# Edits to a minibinder against an Umezawaea anti-sigma factor antagonist

The target was an anti-sigma factor antagonist from Umezawaea, possibly a single domain of it.

Target sequence: MRTVPGQDFDAERPRLRVHHRVQDGAVVVEAAGDVDMNTAADLEERLATALASDTPVVADLTGVTFLDSSGLSTLVRCHERGLRAGGSLRLVVATRAVSQPLRLTALDGLLDVYPTLEAALAA

Starting binder sequence: SEEEEERRRRREELIKELQKLLNRLLELIIEYIEQNGDEDDEEIRRIRAVMARILFVLIQKDGPDEEYEEAKKMVEEVIEKLEKKLEKNQ

This is the structural model for those sequences.
Amino acid sequence: MRTVPGQDFDAERPRLRVHHRVQDGAVVVEAAGDVDMNTAADLEERLATALASDTPVVADLTGVTFLDSSGLSTLVRCHERGLRAGGSLRLVVATRAVSQPLRLTALDGLLDVYPTLEAALAA
Amino acid sequence: SEEEEERRRRREELIKELQKLLNRLLELIIEYIEQNGDEDDEEIRRIRAVMARILFVLIQKDGPDEEYEEAKKMVEEVIEKLEKKLEKNQ
């Protein structure tokens, strides 16, 4: 049975899901799914909101399954925003879908990358 | 003005084109690495430097149009070279 056109309440597989919470004195922003030109703006807005304070922000990218140039650009801009705000952005990177694009663009040396959420929170 | 609007529209198209080219290059370099098994070979290092430069151009968004056109040409040349290398393994 197909959904009725013009109704937006049946998004069974959103391309990107973003949730946030406070844990151990940091704002943890969890992202799952694809970060590409259609979704990167949503992630950027959520990170920017969290980065508006001087509280540490952890982007947990463990659930990200695809990351393209739009996503890479978003991560760099958010890194710079954290620096300007006097806070920080830490990235949890555990999968090749995220680590390989970062390494191929040399962003793994620029961004604050951690292999686990526990490591990012302890920093 | 209509001139400012047309320049903004042209800039947006250049950015979109460059984003698509960088994504294509990411696909190709990953495939090349899969075939050759070494992320640190000299050719891969050169291509990574190009990708980092192109990404920087995309992040700033404030450069002159000439910078975007030069970046597009550079990426297209690298893509063509990589595609030829991938063909040689047939």

All structures and binding outcomes described here were computed, and none rests on an experimental measurement.

## Trial 1: Leu26 to Lys

Leu26, in the binder's first helix, only grazed target Ser69, Leu72 and Leu104. The predicted effect of Lys on binding was strongly detrimental, and the starting design remained the baseline. The variant could not be placed reliably on the target. A charge is probably costly so near two target leucines.

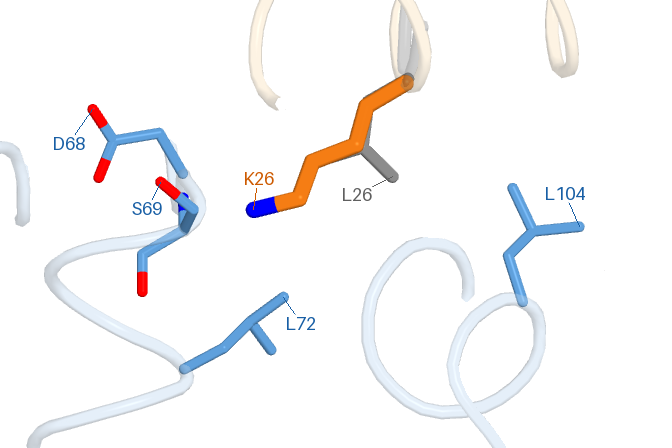
Leu26 to Lys, overlaid on the earlier pose, with the old side chain gray, the new one orange and target Asp68, Ser69, Leu72 and Leu104 blue. These views use one predicted model apiece and draw its polar contacts as dashes; the text follows the consensus of the predictions, so the two can differ.

## Trial 2: Met51 to Trp

Met51, in the binder's second helix, rested against target Leu104. The Trp variant was a weaker predicted binder than the baseline and was dropped. Trp51 met target Ser69 and Thr105, and binder Gln19 gained hydrogen bonds to Ser69, Ser70 and Ser73. However, binder Leu22, Ile30 and Leu55 lost contact with target Ser69, Gln100 and Leu72, respectively, suggesting that the bulky ring displaced the surrounding packing.

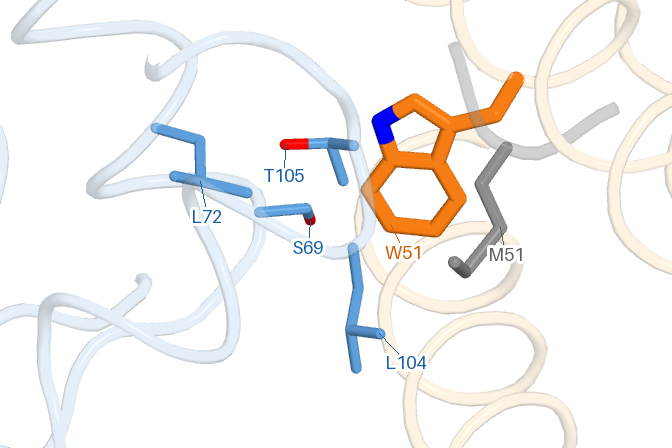
Met51 to Trp, with target Ser69, Leu72, Leu104 and Thr105.

## Trial 3: Arg48 to Asn

Arg48, in the binder's second helix, hydrogen-bonded to the backbone of target Arg103 and lay against Leu104. The Asn variant was predicted to lower affinity sharply and was discarded. Asn48 kept only the Leu104 contact. A short, uncharged side chain may be a poor fit here.

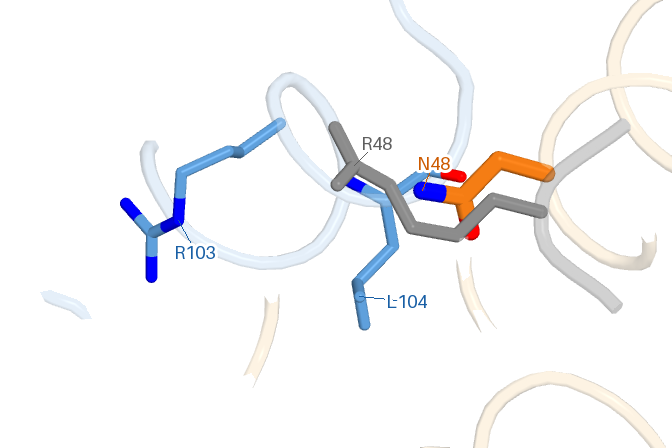
Arg48 to Asn, with target Arg103 and Leu104.

## Trial 4: Arg48 to Leu

The same binder arginine, bridging target Arg103 and Leu104, was changed to Leu. With Leu in place, the binder was predicted to fall far short of the baseline, which was retained. Leu48 touched target Leu104 but formed no hydrogen bond, so hydrophobic contact alone seemed insufficient.

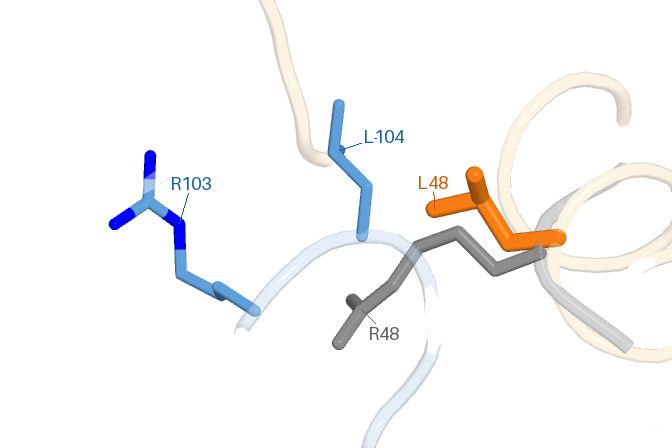
Arg48 to Leu, with target Arg103 and Leu104.

## Trial 5: Asn23 to Tyr

Asn23, in the binder's first helix, sat against target Asp68 and hydrogen-bonded to both Asp68 and Ser69, including the serine's backbone. The computed effect of Tyr was highly unfavorable, and Asn was kept. No dependable binding arrangement emerged. A large ring probably cannot reproduce the close hydrogen bonding of a compact amide.

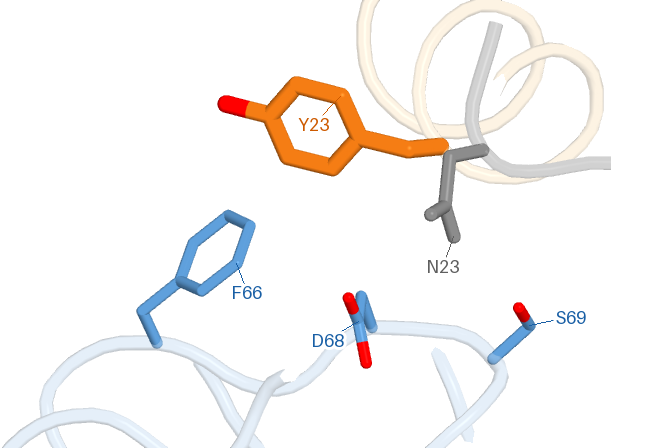
Asn23 to Tyr, with target Phe66, Asp68 and Ser69.

## Trial 6: Lys85 to Leu

Lys85, in the binder's third helix, had no persistent contact with the target. The Leu variant was modelled as about equally effective, leaving the baseline unchanged. Leu85 also stayed clear of the target, which likely explains the indifference.

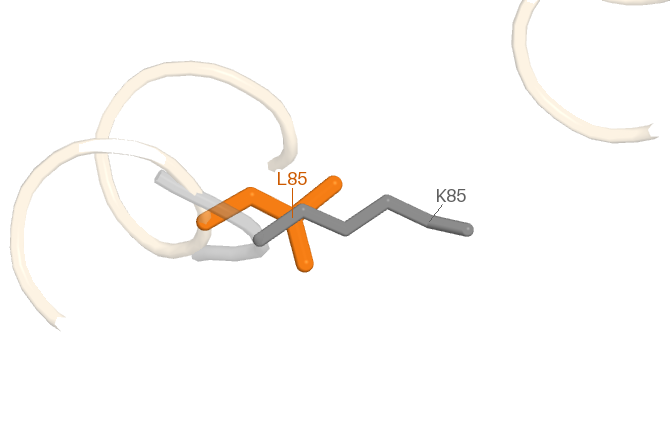
Lys85 to Leu, with no target residue near enough to be drawn.

## Trial 7: Arg48 to Phe

Binder Arg48, with its hydrogen bond to target Arg103 and contact with Leu104, was replaced by Phe. This edit was predicted to be strongly affinity-lowering and was not adopted. The variant's position on the target was uncertain. A rigid, nonpolar ring may be a poor substitute for a flexible, charged chain.

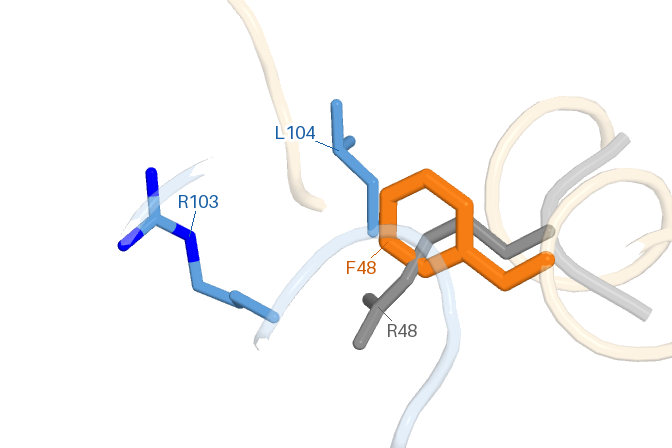
Arg48 to Phe, with target Arg103 and Leu104.

## Trial 8: Arg48 to Glu

Glu reversed the charge of binder Arg48, the partner of target Arg103 and Leu104. With this edit, the binder roughly matched the baseline in predicted binding but did not replace it. Glu48 kept the Leu104 contact, while the backbone hydrogen bond and binder Glu39's salt bridge to target Arg103 both disappeared. Loss of that hydrogen bond therefore could not alone explain the earlier results. A flexible, charged side chain of either sign may suffice, although the contacts do not show why.

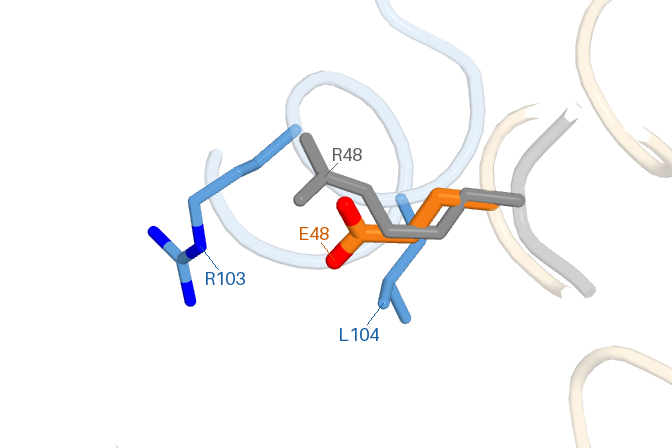
Arg48 to Glu, with target Arg103 and Leu104.

## Trial 9: Ile59 to Met

Ile59, at the end of the binder's second helix, contacted target Ser73 and Val76. The modelled effect of Met on binding was detrimental, and the baseline stood. Met59 touched only Val76, and binder Lys61 was no longer near the like charge of target Arg77. The longer side chain may have held this end of the helix away from the target.

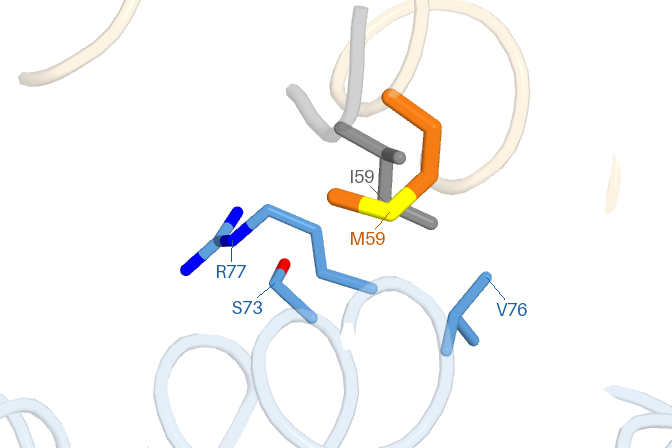
Ile59 to Met, with target Ser73, Val76 and Arg77.

## Trial 10: Leu22 to Ile

Leu22, in the binder's first helix, leaned on target Ser69. The Ile variant was expected to bind more weakly than the baseline and was set aside. Ile22 still touched Ser69, so the contacts offered no explanation. Branching close to the backbone may have suited the helix less well.

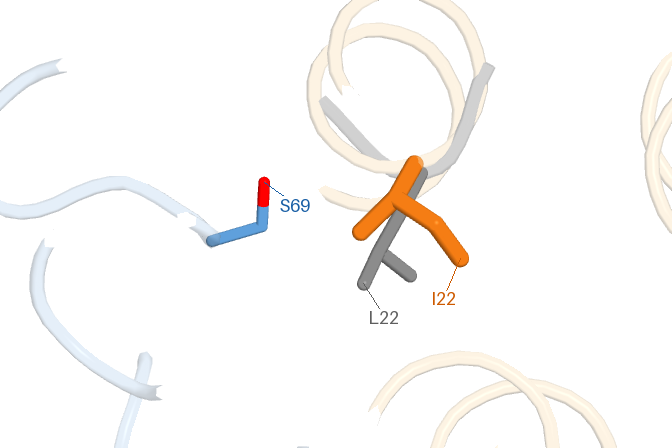
Leu22 to Ile, with target Ser69.

## Trial 11: Met51 to Arg

Binder Met51, adjoining target Leu104, was changed to Arg. The edit was predicted to reduce affinity greatly and was not carried forward. No reliable complex was obtained. Together with the Trp result, this suggested that the site suits a nonpolar side chain of moderate size.

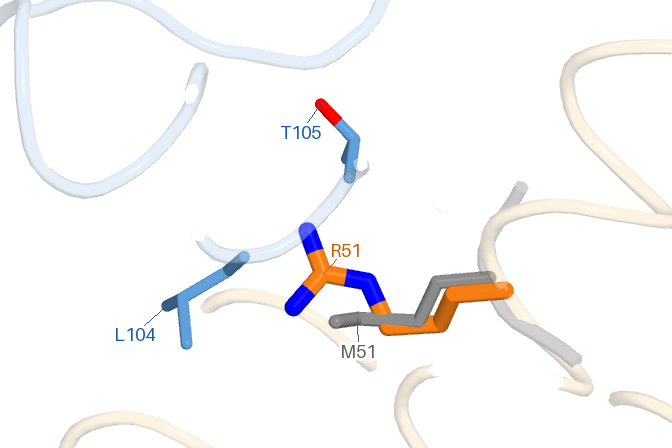
Met51 to Arg, with target Leu104 and Thr105.

## Trial 12: Gln19 to His

Gln19, in the binder's first helix, made only glancing contact with target Met37, Ser69 and Ser70. With His in place, the binder was predicted to outbind the baseline, and it became the new baseline. His19 settled against target Ser69 and hydrogen-bonded to it, with one bond involving backbone atoms. The compact, polar ring probably engaged the serine more steadily than the flexible glutamine had.

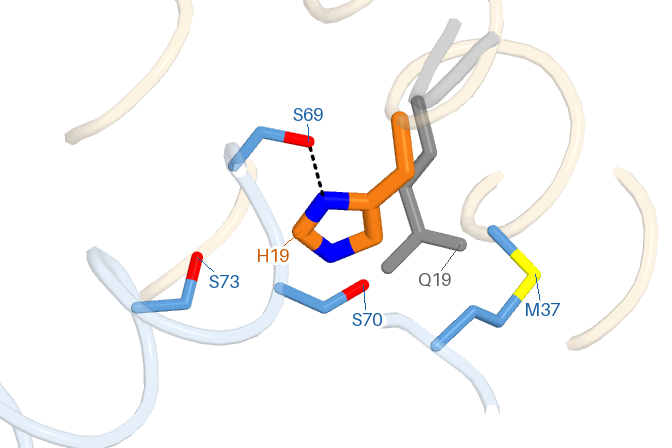
Gln19 to His, with target Met37, Ser69, Ser70 and Ser73.

## Trial 13: Glu39 to Thr

Glu39, in a binder loop, formed a salt bridge with target Arg103. The predicted effect of Thr was essentially neutral, so the His19 baseline was kept. Thr39 made no lasting target contact, but binder Asp38 took over the salt bridge, and binder Arg48 lay near the like charge of Arg103. The neighboring acid may have compensated for the edit.

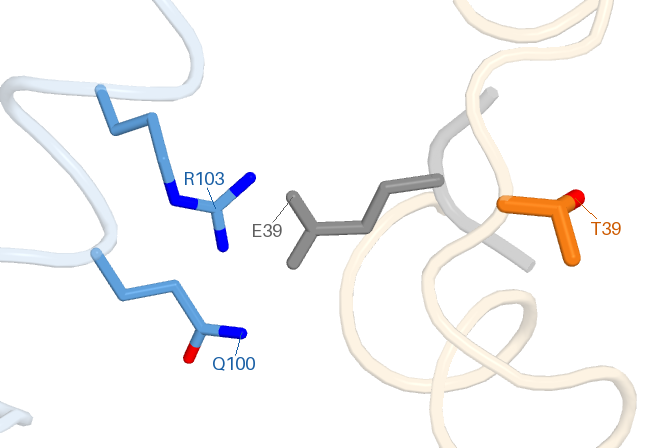
Glu39 to Thr, with target Gln100 and Arg103.

## Trial 14: Arg48 to Tyr

Binder Arg48, still engaging the target's Arg103 backbone and Leu104, was changed to Tyr. This variant was a much weaker predicted binder than the baseline and was rejected. Tyr48 touched target Leu104 without forming the hydrogen bond, and binder Met51 lost its own Leu104 contact. The ring may have crowded its neighbor, and it lacked the charge common to Arg and Glu.

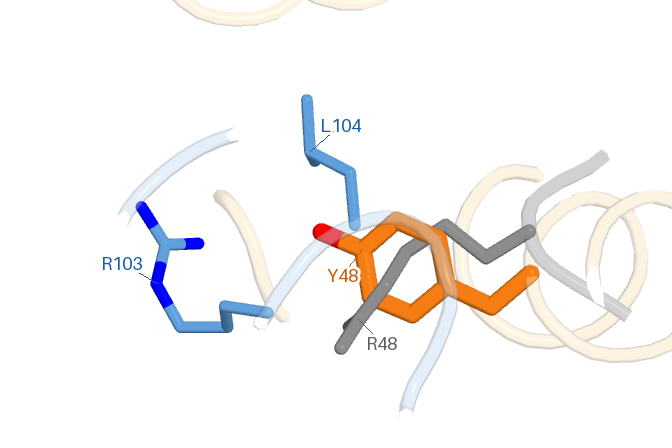
Arg48 to Tyr, with target Arg103 and Leu104.

## Trial 15: Ile59 to Ala

Binder Ile59, which lay against target Ser73 and Val76, was shortened to Ala. The edit was computed to be affinity-enhancing and joined His19 in the baseline. Ala59 contacted target Val76 and Arg77, and its backbone hydrogen-bonded to Arg77. Binder Met51, Leu55 and Phe56 gained contacts with target Thr105, Ser69 and Val76, respectively. The small side chain probably let the whole helix sit closer, consistent with the opposite result for Met.

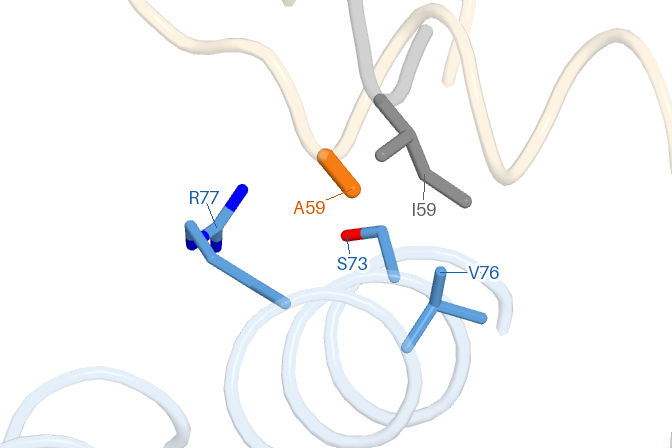
Ile59 to Ala, with target Ser73, Val76 and Arg77.

## Trial 16: Gln60 to Tyr

Gln60, in the loop after the binder's second helix, brushed target Arg77. With Tyr in place, the binder underperformed the baseline in predicted binding, and Gln was retained. Tyr60 contacted and hydrogen-bonded to target Glu80. Binder Phe56 exchanged target Glu80 for Leu110, and Ala59 lost its packing against target Arg77. The new bond apparently did not repay this disturbance.

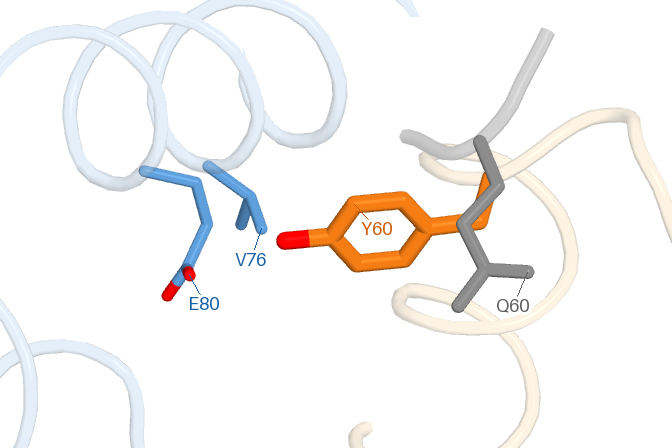
Gln60 to Tyr, with target Val76 and Glu80.

## Trial 17: Ile30 to Asn

Ile30, in the binder's first helix, rested on target Gln100 and Leu104. The computed effect of Asn was about neutral, and the baseline was unchanged. Asn30 kept the Leu104 contact and hydrogen-bonded to Gln100, plausibly offsetting the packing it gave up.

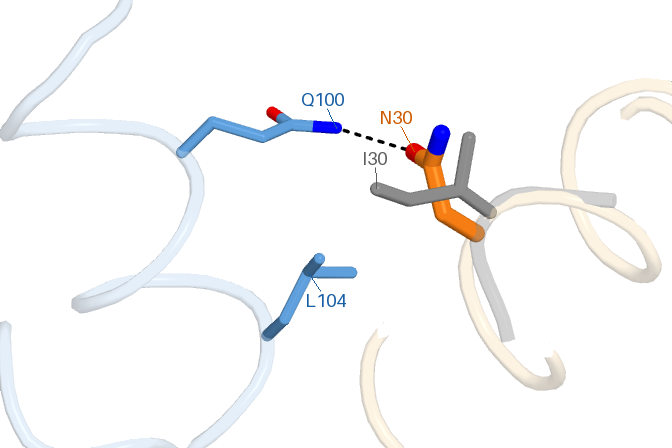
Ile30 to Asn, with target Gln100 and Leu104.

## Final design and what the predictions favor

The best design carried two edits, Gln19 to His and Ile59 to Ala. Its interface was modelled with confidence, and its predicted binding was far better than that of the starting design.

Final binder sequence: SEEEEERRRRREELIKELHKLLNRLLELIIEYIEQNGDEDDEEIRRIRAVMARILFVLAQKDGPDEEYEEAKKMVEEVIEKLEKKLEKNQ

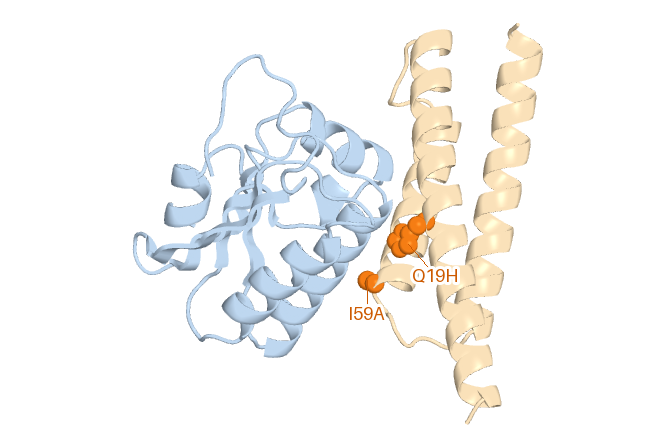
The final complex, with the target pale blue, the binder pale orange and the side chains that differ from the start as orange spheres.

On the binder's first helix, the predictions favored compact hydrogen-bonding residues facing target Asp68 and Ser69, namely His19 and Asn23, supported by leucines at positions 22 and 26. Binder Ile29 and Ile30 covered target Leu104, although position 30 also accepted Asn.

On the second helix, they favored a flexible, charged residue at position 48 beside target Arg103 and Leu104, a moderately sized nonpolar residue at 51, and a small one at 59. In this arrangement, the backbone of binder Leu58 and Ala59 bonded to target Arg77, and binder Lys61 paired with target Glu44. Binder Leu55 spanned target Ser69, Leu72, Ser73, Thr105 and Leu107, while Phe56 met Val76 and Glu80, though neither binder residue was varied.

The predictions disfavored a positive charge at binder position 26 or 51, large rings at 23, 48, 51 or 60, Asn or Leu at 48, Ile at 22, and a longer side chain at 59. New hydrogen bonds were of no net predicted benefit when they came at the expense of neighboring packing.